User: The target is YihA from Enterobacteriaceae.

Target sequence: MRQVYGPVMQSEYWQRQKTLLTEREVSFMKGLFRIVDMKRWYLCPQVRVADIVQLNGNIRPRSRQWWQLFRMVSQWHVDVVIVERRSFSIVAAVELDDASHLRPERRRRDILLEEVLRQAGIPLLRSHDARKLLQMTGEWLNTTGADQQSPEHRS

Starting minibinder sequence: SSEEIKEVKRQMAEVMQRVLDVLEEMVDEEESGTSNEEEDERYFDEIQRLLKELRQLEAKLAALEAQ

Folding the sequences together gives this model.
């Protein structure tokens, strides 16, 4: 079978991914759906770090360092961001690790990601053990939910 | 004071820049094929030292801003 018509004639370059997430990530998300109070919390998969943090006035906009930091967070994603449904407040980030996090380039990303989220005050829940991470996330949300829940004014 | 706060912020930016520079050195050696596990661990140790310094400066800044 000969190649049909070169680049111009081969105009269908895009195809659908089979799933939004890897098989392991899908299983983890289904686990979260079972344990998380979805009436209170949104679970947002594959969120860009640039969408949950911003550089502040301690760094001059458009400076060299500003662009280095901005470029980094624009290319990174976290597996899940937990958002409070009423306010759309960013509550926590969740990262399910795998063997790829042992590679030097991922380890560099992980170190910086942890520091970026720490500075921004966004809790990062992470583990390579999916069951442990589900339990940690559920327990954390139960505690946070109890502290933050206010149907009306508190006293 | 305002000048002490500015100096601490400058130091924090310098430490963060050093972290970025170490990371770029690691990438450069990796791309040139000269990296190895022992050297990578020394780079990571340096990054951890710099991040510890950053946390100390952050605590100093918080104390100054509380005055």

Reply: The structures and effects on binding discussed here are a prediction model's presumably reasonable guesses, and none is measured.

User: What do the binder replacements Glu24Asp + Val27Leu do in the first trial?

Reply: Predicted binding is greatly reduced. In the binder's first helix, Glu24 hydrogen-bonds to target Gln68, and Val27 grazes target Arg108. The variant has no reliable placement, so the starting design remains the baseline.

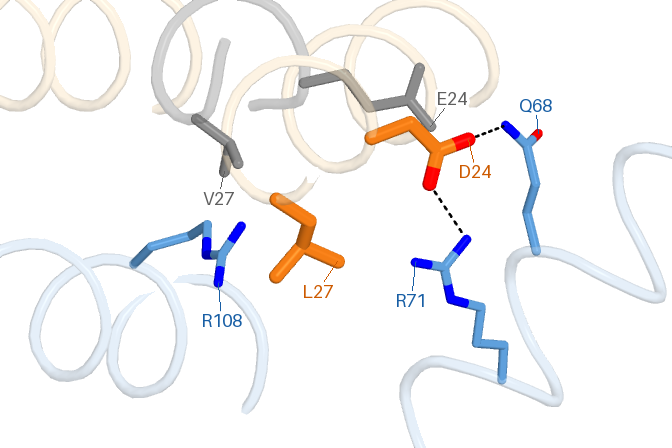
Glu24Asp + Val27Leu near target Gln68, Arg71 and Arg108, with old side chains gray, new ones orange and target residues blue. In every panel, a dashed line is a polar contact in that particular model; only those that persist from model to model count as bonds in the text.

User: And Ala13Val + Glu24Ala + Glu30Gln?

Reply: A large predicted loss. Alanine cannot keep Glu24's hydrogen bond, and glutamine lacks the charge for Glu30's salt bridge to target Arg108. Ala13 has a backbone hydrogen bond to target Gln65, but what valine does there is unclear, as the variant docks uncertainly.

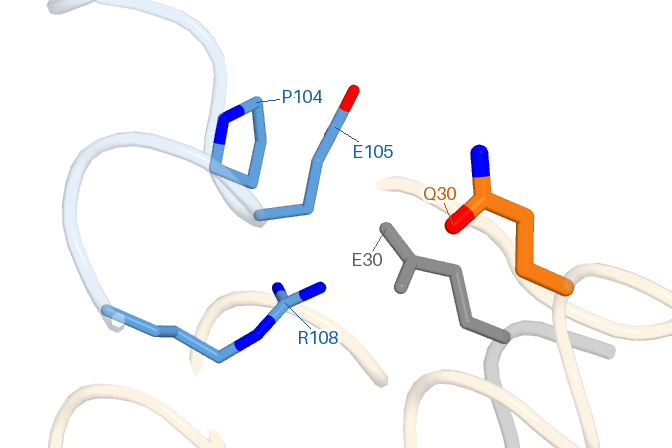
Glu30Gln with target Pro104, Glu105 and Arg108.

User: What about Val27Leu alone?

Reply: Predicted binding is reduced, and the model cannot settle on a pose. The longer side chain may fit poorly beside target Arg108 in this arrangement, though valine's faint contact offers little explanation.

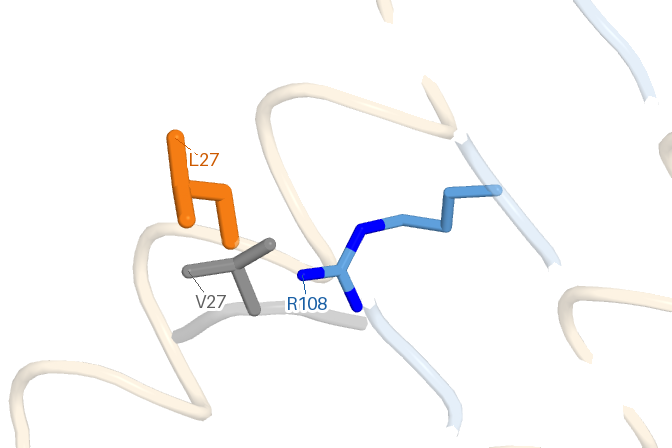
Val27Leu beside target Arg108.

User: How does Glu24Asp + Met26Tyr fare?

Reply: It gives a large predicted gain and becomes the baseline. Asp24 trades the hydrogen bond to target Gln68 for a salt bridge with target Arg108. Where Met26 lay against that arginine, Tyr26 rests on target Pro104 and Arg107, plausibly because a flat ring suits proline and arginine surfaces. Binder Leu20, Leu23 and Val27 gain packing, while Glu30 and Glu41 lose salt bridges. Neither replacement can be credited alone.

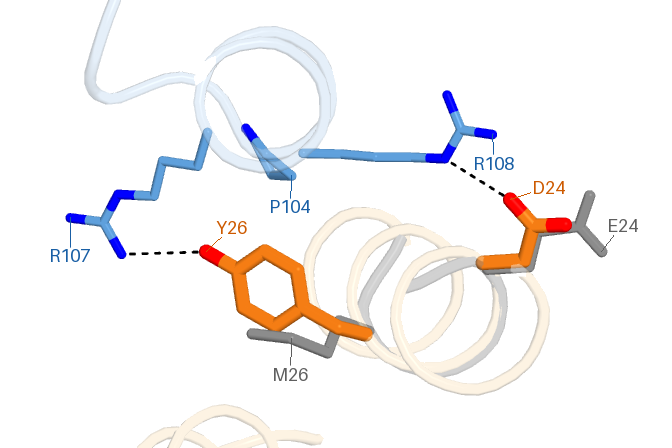
Met26Tyr + Glu24Asp with target Pro104, Arg107 and Arg108, the old binder overlaid on the new pose.

User: What happens with Leu51Trp, in the second helix?

Reply: Predicted binding is sharply reduced. Leu51 lies against target Glu115, whereas the tryptophan variant finds no dependable pose. The bulky ring probably needs more room than this spot offers.

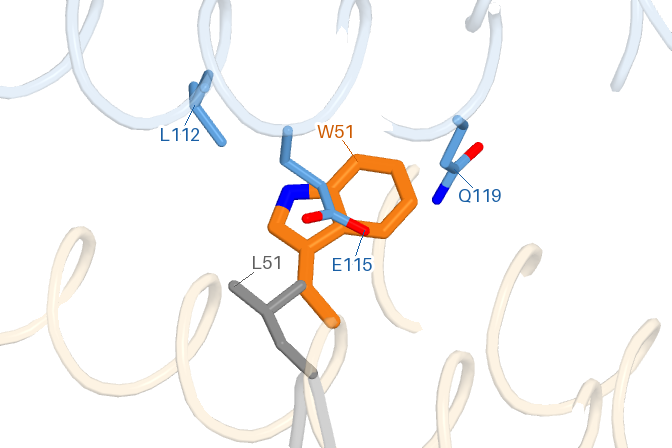
Leu51Trp with target Leu112, Glu115 and Gln119.

User: And Gln48Glu, on the same helix?

Reply: Predicted binding is essentially unchanged, and the baseline stays. Neither side chain makes lasting contact with the target, so the added charge apparently has no partner in this pose.

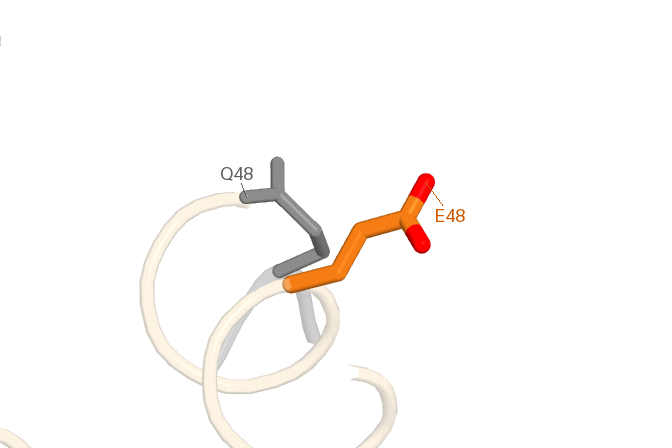
Gln48Glu, with no target residue near enough to draw.

User: What comes of Val19Leu + Glu31Asp + Leu61Asn?

Reply: The predicted loss is large, with no trustworthy docking. Val19 only brushes target Leu112, Leu61 only brushes target Asn58, and Glu31 has no regular partner. Such marginal contacts do not explain the result.

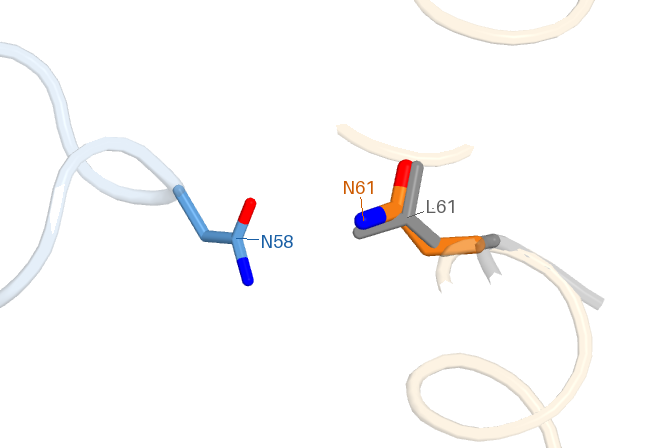
Leu61Asn near target Asn58, the variant overlaid on the baseline's pose.

User: How about Val27Leu + Glu30Met + Phe44Leu?

Reply: Again, predicted binding is greatly reduced. In the baseline, Val27 and Glu30 sit against target Pro104, Val27 also meets target Arg108, and second-helix Phe44 covers target Ile111. Reshaping them together may upset that fit, but the variant's placement is too uncertain to tell.

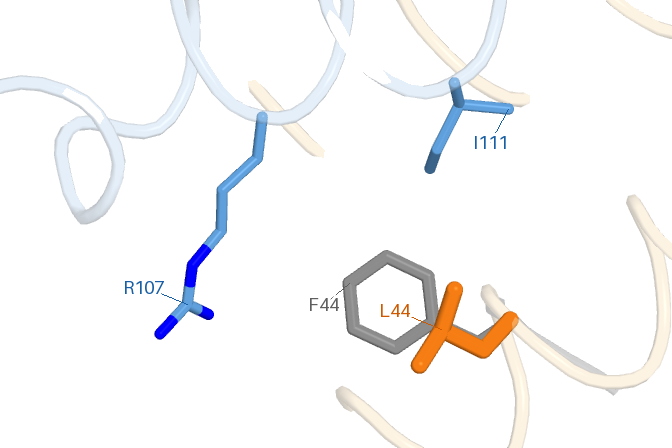
Phe44Leu with target Arg107 and Ile111, the variant overlaid on the baseline's pose.

User: What does Leu20Ile + Tyr26Asp + Glu31Tyr do?

Reply: It brings a large predicted loss and no clear pose. Leu20 nestles among target Gln68, Leu69, Met72 and Leu112, where isoleucine's branching near the backbone may fit less well. Aspartate removes Tyr26's ring from target Pro104 and Arg107, while Glu31 has no steady contact to lose.

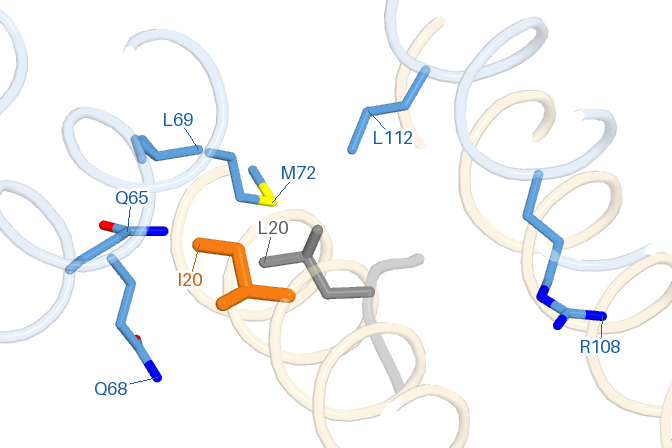
Leu20Ile among target Gln65, Gln68, Leu69, Met72, Arg108 and Leu112.

User: And Leu23Asp + Val27Leu + Asp40Ile?

Reply: Predicted binding is improved, making this the baseline. Leu23 packed against target Arg108, Ile111 and Leu112, whereas Asp23 forms a salt bridge with that arginine. Leu27 reaches target Arg71 and Arg108, and second-helix Ile40 meets target Pro104, which Asp40 did not.

The binder also shifts: its Asp21 pairs with target Arg64, and its Asp21 and Asp24 hydrogen-bond to target Gln68, while Ala13's backbone bond disappears. The new pose may explain why Leu27 is now accommodated.

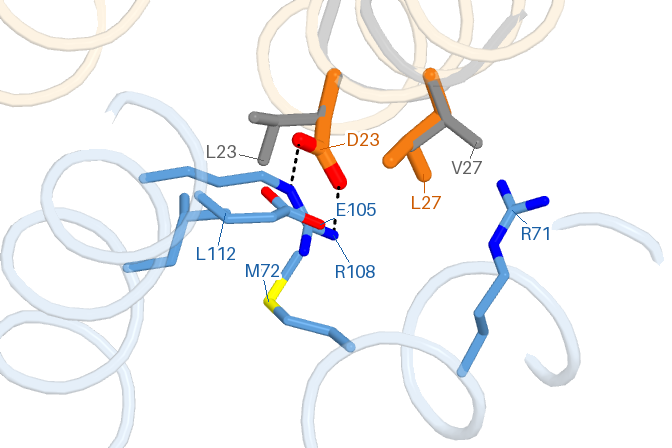
Leu23Asp + Val27Leu with target Arg71, Met72, Arg108 and Leu112, the old binder overlaid on the new pose.

User: What about Asp23Glu + Ile47Leu?

Reply: Predicted binding is heavily reduced, leaving no convincing pose. Glutamate keeps the charge, but its extra length may misalign the salt bridge to target Arg108. Second-helix Ile47 just skims target Ile111 and Leu112, yet its replacement could also be responsible.

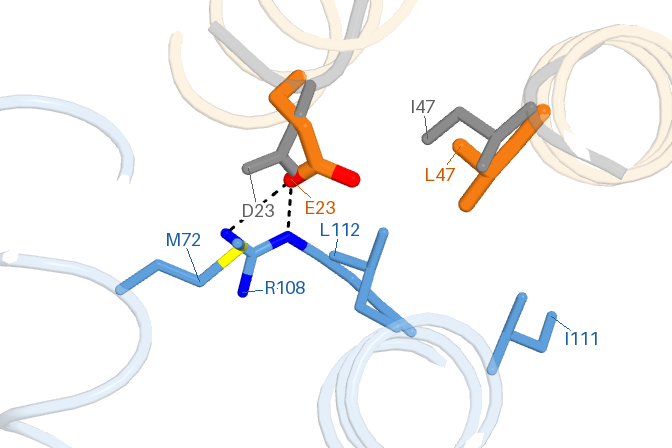
Asp23Glu + Ile47Leu with target Met72, Arg108, Ile111 and Leu112.

User: How does Leu20Thr + Ile40Tyr + Gln48Ile turn out?

Reply: As a predicted loss. The smaller Thr20 still touches target Gln65 and Leu69 but lets go of target Gln68. Ile48 keeps contact with target Ile111 but cannot make the hydrogen bond to target Arg107 that Gln48 has in this pose. Tyr40 stays on target Pro104. Binder Gln17 and Asp21 also lose polar contacts, suggesting a loosened first helix.

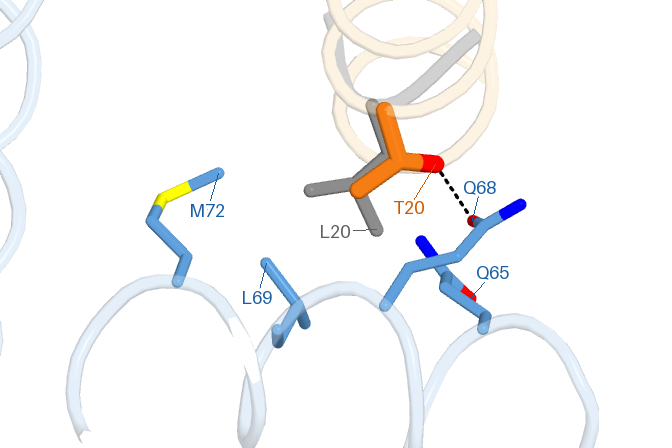
Leu20Thr with target Gln65, Gln68, Leu69 and Met72.

User: And Phe44Leu by itself?

Reply: This is a predicted gain, and the new baseline. Leucine retains phenylalanine's packing against target Pro104, Arg107 and Arg108 but gives up target Ile111, while binder Asp24 gains a salt bridge to target Arg64. A smaller side chain may let the binder settle better in this pose.

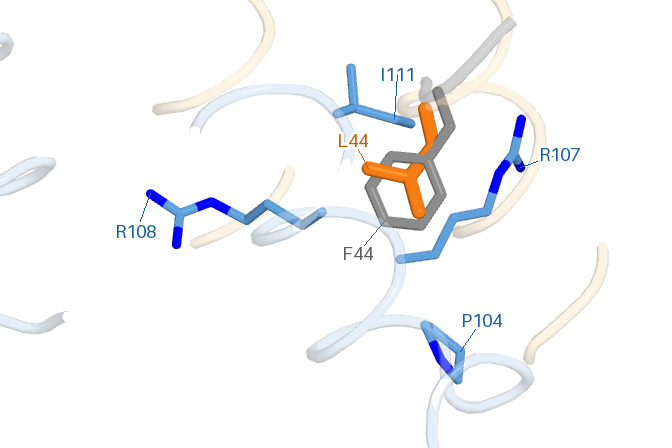
Phe44Leu with target Pro104, Arg107, Arg108 and Ile111.

User: What follows from Gln17Thr + Leu44Met + Arg55Tyr?

Reply: Predicted binding is much reduced. First-helix Gln17 hydrogen-bonds to target Gln65 and Gln68, which the shorter threonine fails to do. Met44 exchanges target Pro104 for Ile111, and second-helix Tyr55 offers target Glu115 a hydrogen bond in place of a salt bridge. Binder Asp24 also loses its pairing with target Arg71. Weaker polar anchoring on both helices is a likely cause.

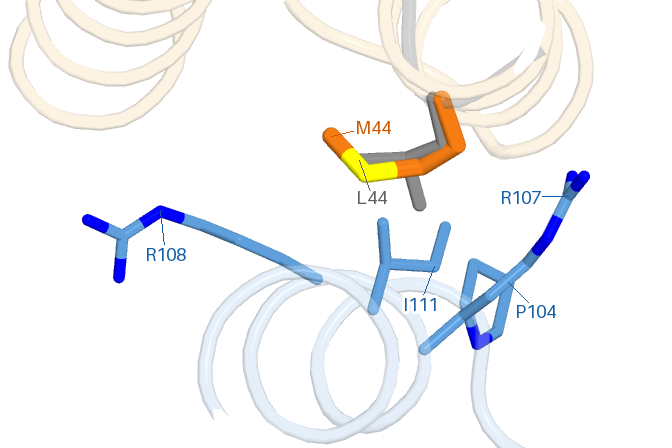
Leu44Met with target Pro104, Arg107, Arg108 and Ile111.

User: And Asp23Asn + Leu27Val + Arg55Lys?

Reply: The result is a predicted loss. Neutral Asn23 touches target Leu112 but holds target Arg108 with a hydrogen bond instead of a salt bridge, and Val27 falls short of target Arg71. Lys55 loses the bridge to target Glu115 while remaining near the like charge of target Arg118, so positive charge alone seems insufficient there.

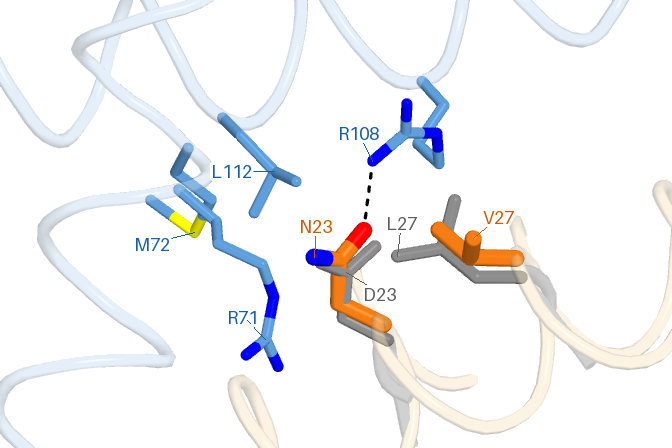
Asp23Asn + Leu27Val with target Arg71, Met72, Arg108 and Leu112.

User: What about Arg42Glu + Gln48Glu + Leu54Tyr, all in the second helix?

Reply: Predicted binding is improved, and all three enter the baseline. Glu48 turns a hydrogen bond with target Arg107 into a salt bridge and stays against target Ile111. Position 42 remains out of contact, Tyr54 grazes the target as leucine did, and binder Leu20 picks up target Met72. Gln48Glu made no difference when it had no partner, so its new pairing is a plausible, though not isolated, source of the gain.

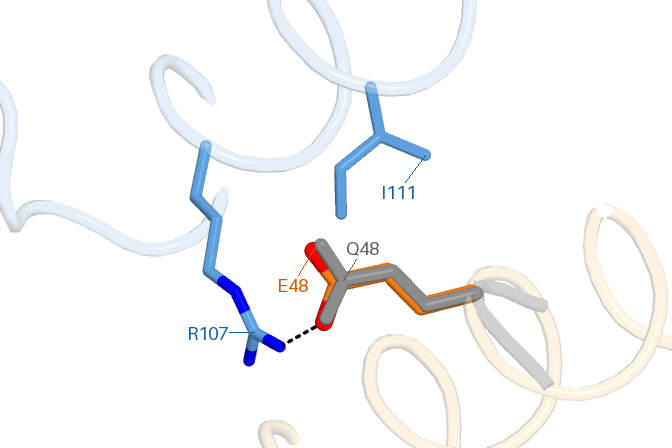
Gln48Glu with target Arg107 and Ile111.

User: What does Tyr26Ile do?

Reply: It leaves predicted binding about the same, so the baseline keeps tyrosine. Tyr26 lies against target Pro104 and Arg108 and hydrogen-bonds to the backbone of target Glu105, while isoleucine scarcely reaches the arginine. New packing by binder Glu37 and Leu44 may compensate, along with binder Glu30 no longer crowding the negative Glu105.

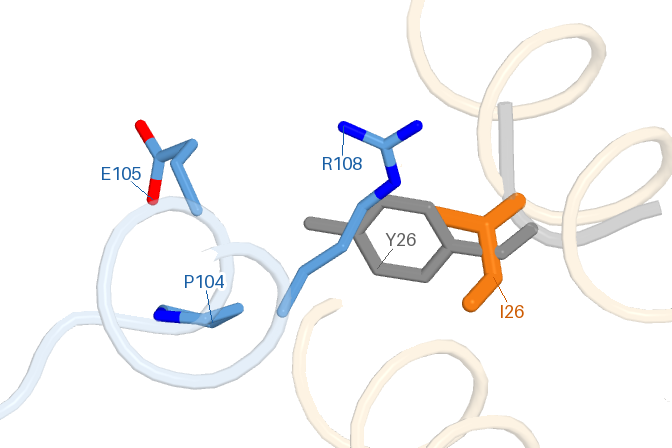
Tyr26Ile with target Pro104, Glu105 and Arg108.

User: And Asp24Glu + Arg55Leu + Glu58Ser?

Reply: A large predicted loss. Glu24 keeps aspartate's links to target Arg64 and Gln68 but misses target Arg71, which also parts from binder Asp23 and Leu27. On the second helix, Leu55 and Ser58 give up salt bridges to target Glu115 and Arg118, respectively. Losing charge pairs at both sites probably outweighs a little added packing.

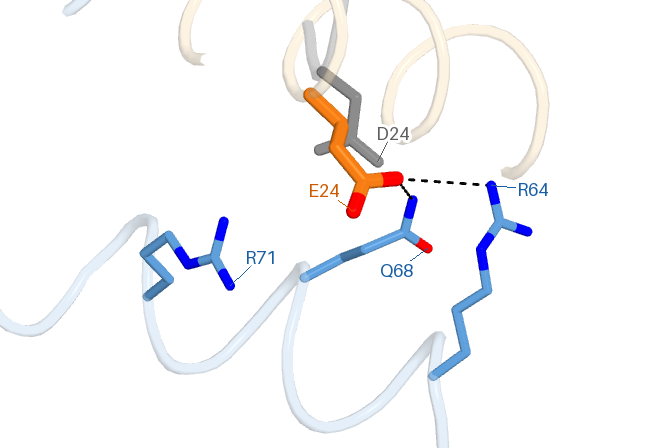
Asp24Glu with target Arg64, Gln68 and Arg71.

User: Which design is best overall, and what does this target want?

Reply: The best carries Leu23Asp + Glu24Asp + Met26Tyr + Val27Leu + Asp40Ile + Arg42Glu + Phe44Leu + Gln48Glu + Leu54Tyr. Its predicted binding is greatly improved over the start, with a confidently modelled interface.

Final sequence: SSEEIKEVKRQMAEVMQRVLDVDDEYLDEEESGTSNEEEIEEYLDEIERLLKEYRQLEAKLAALEAQ

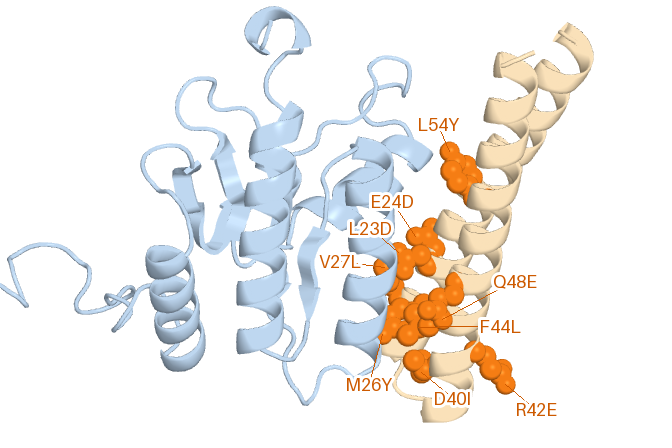
The whole final complex, with the target pale blue, the binder pale orange and side chains that differ from the start as orange spheres.

The predictions favor acidic side chains facing the target's arginines. Binder Asp21, Asp23 and Asp24 engage target Arg64, Arg71 and Arg108, while binder Glu41, Asp45 and Glu48 surround target Arg107. Binder Arg55 and Glu58 pair with target Glu115 and Arg118, and binder Gln17 hydrogen-bonds to target Gln65 and Gln68.

For packing, they favor medium-sized hydrophobic residues: Leu20 against target Leu69 and Met72, Leu27 between target Arg71 and Arg108, Ile40 and Leu44 on target Pro104, and Leu51 against target Glu115. Binder position 26 accepts tyrosine or isoleucine, and the value of Leu27 appears to depend on the pose.

The predictions argue against tryptophan at binder position 51. More tentatively, since these replacements came in groups, they disfavor lengthening Asp23 or Asp24, neutralizing Asp23 or Glu58, shortening Gln17, and replacing Leu20 or Arg55.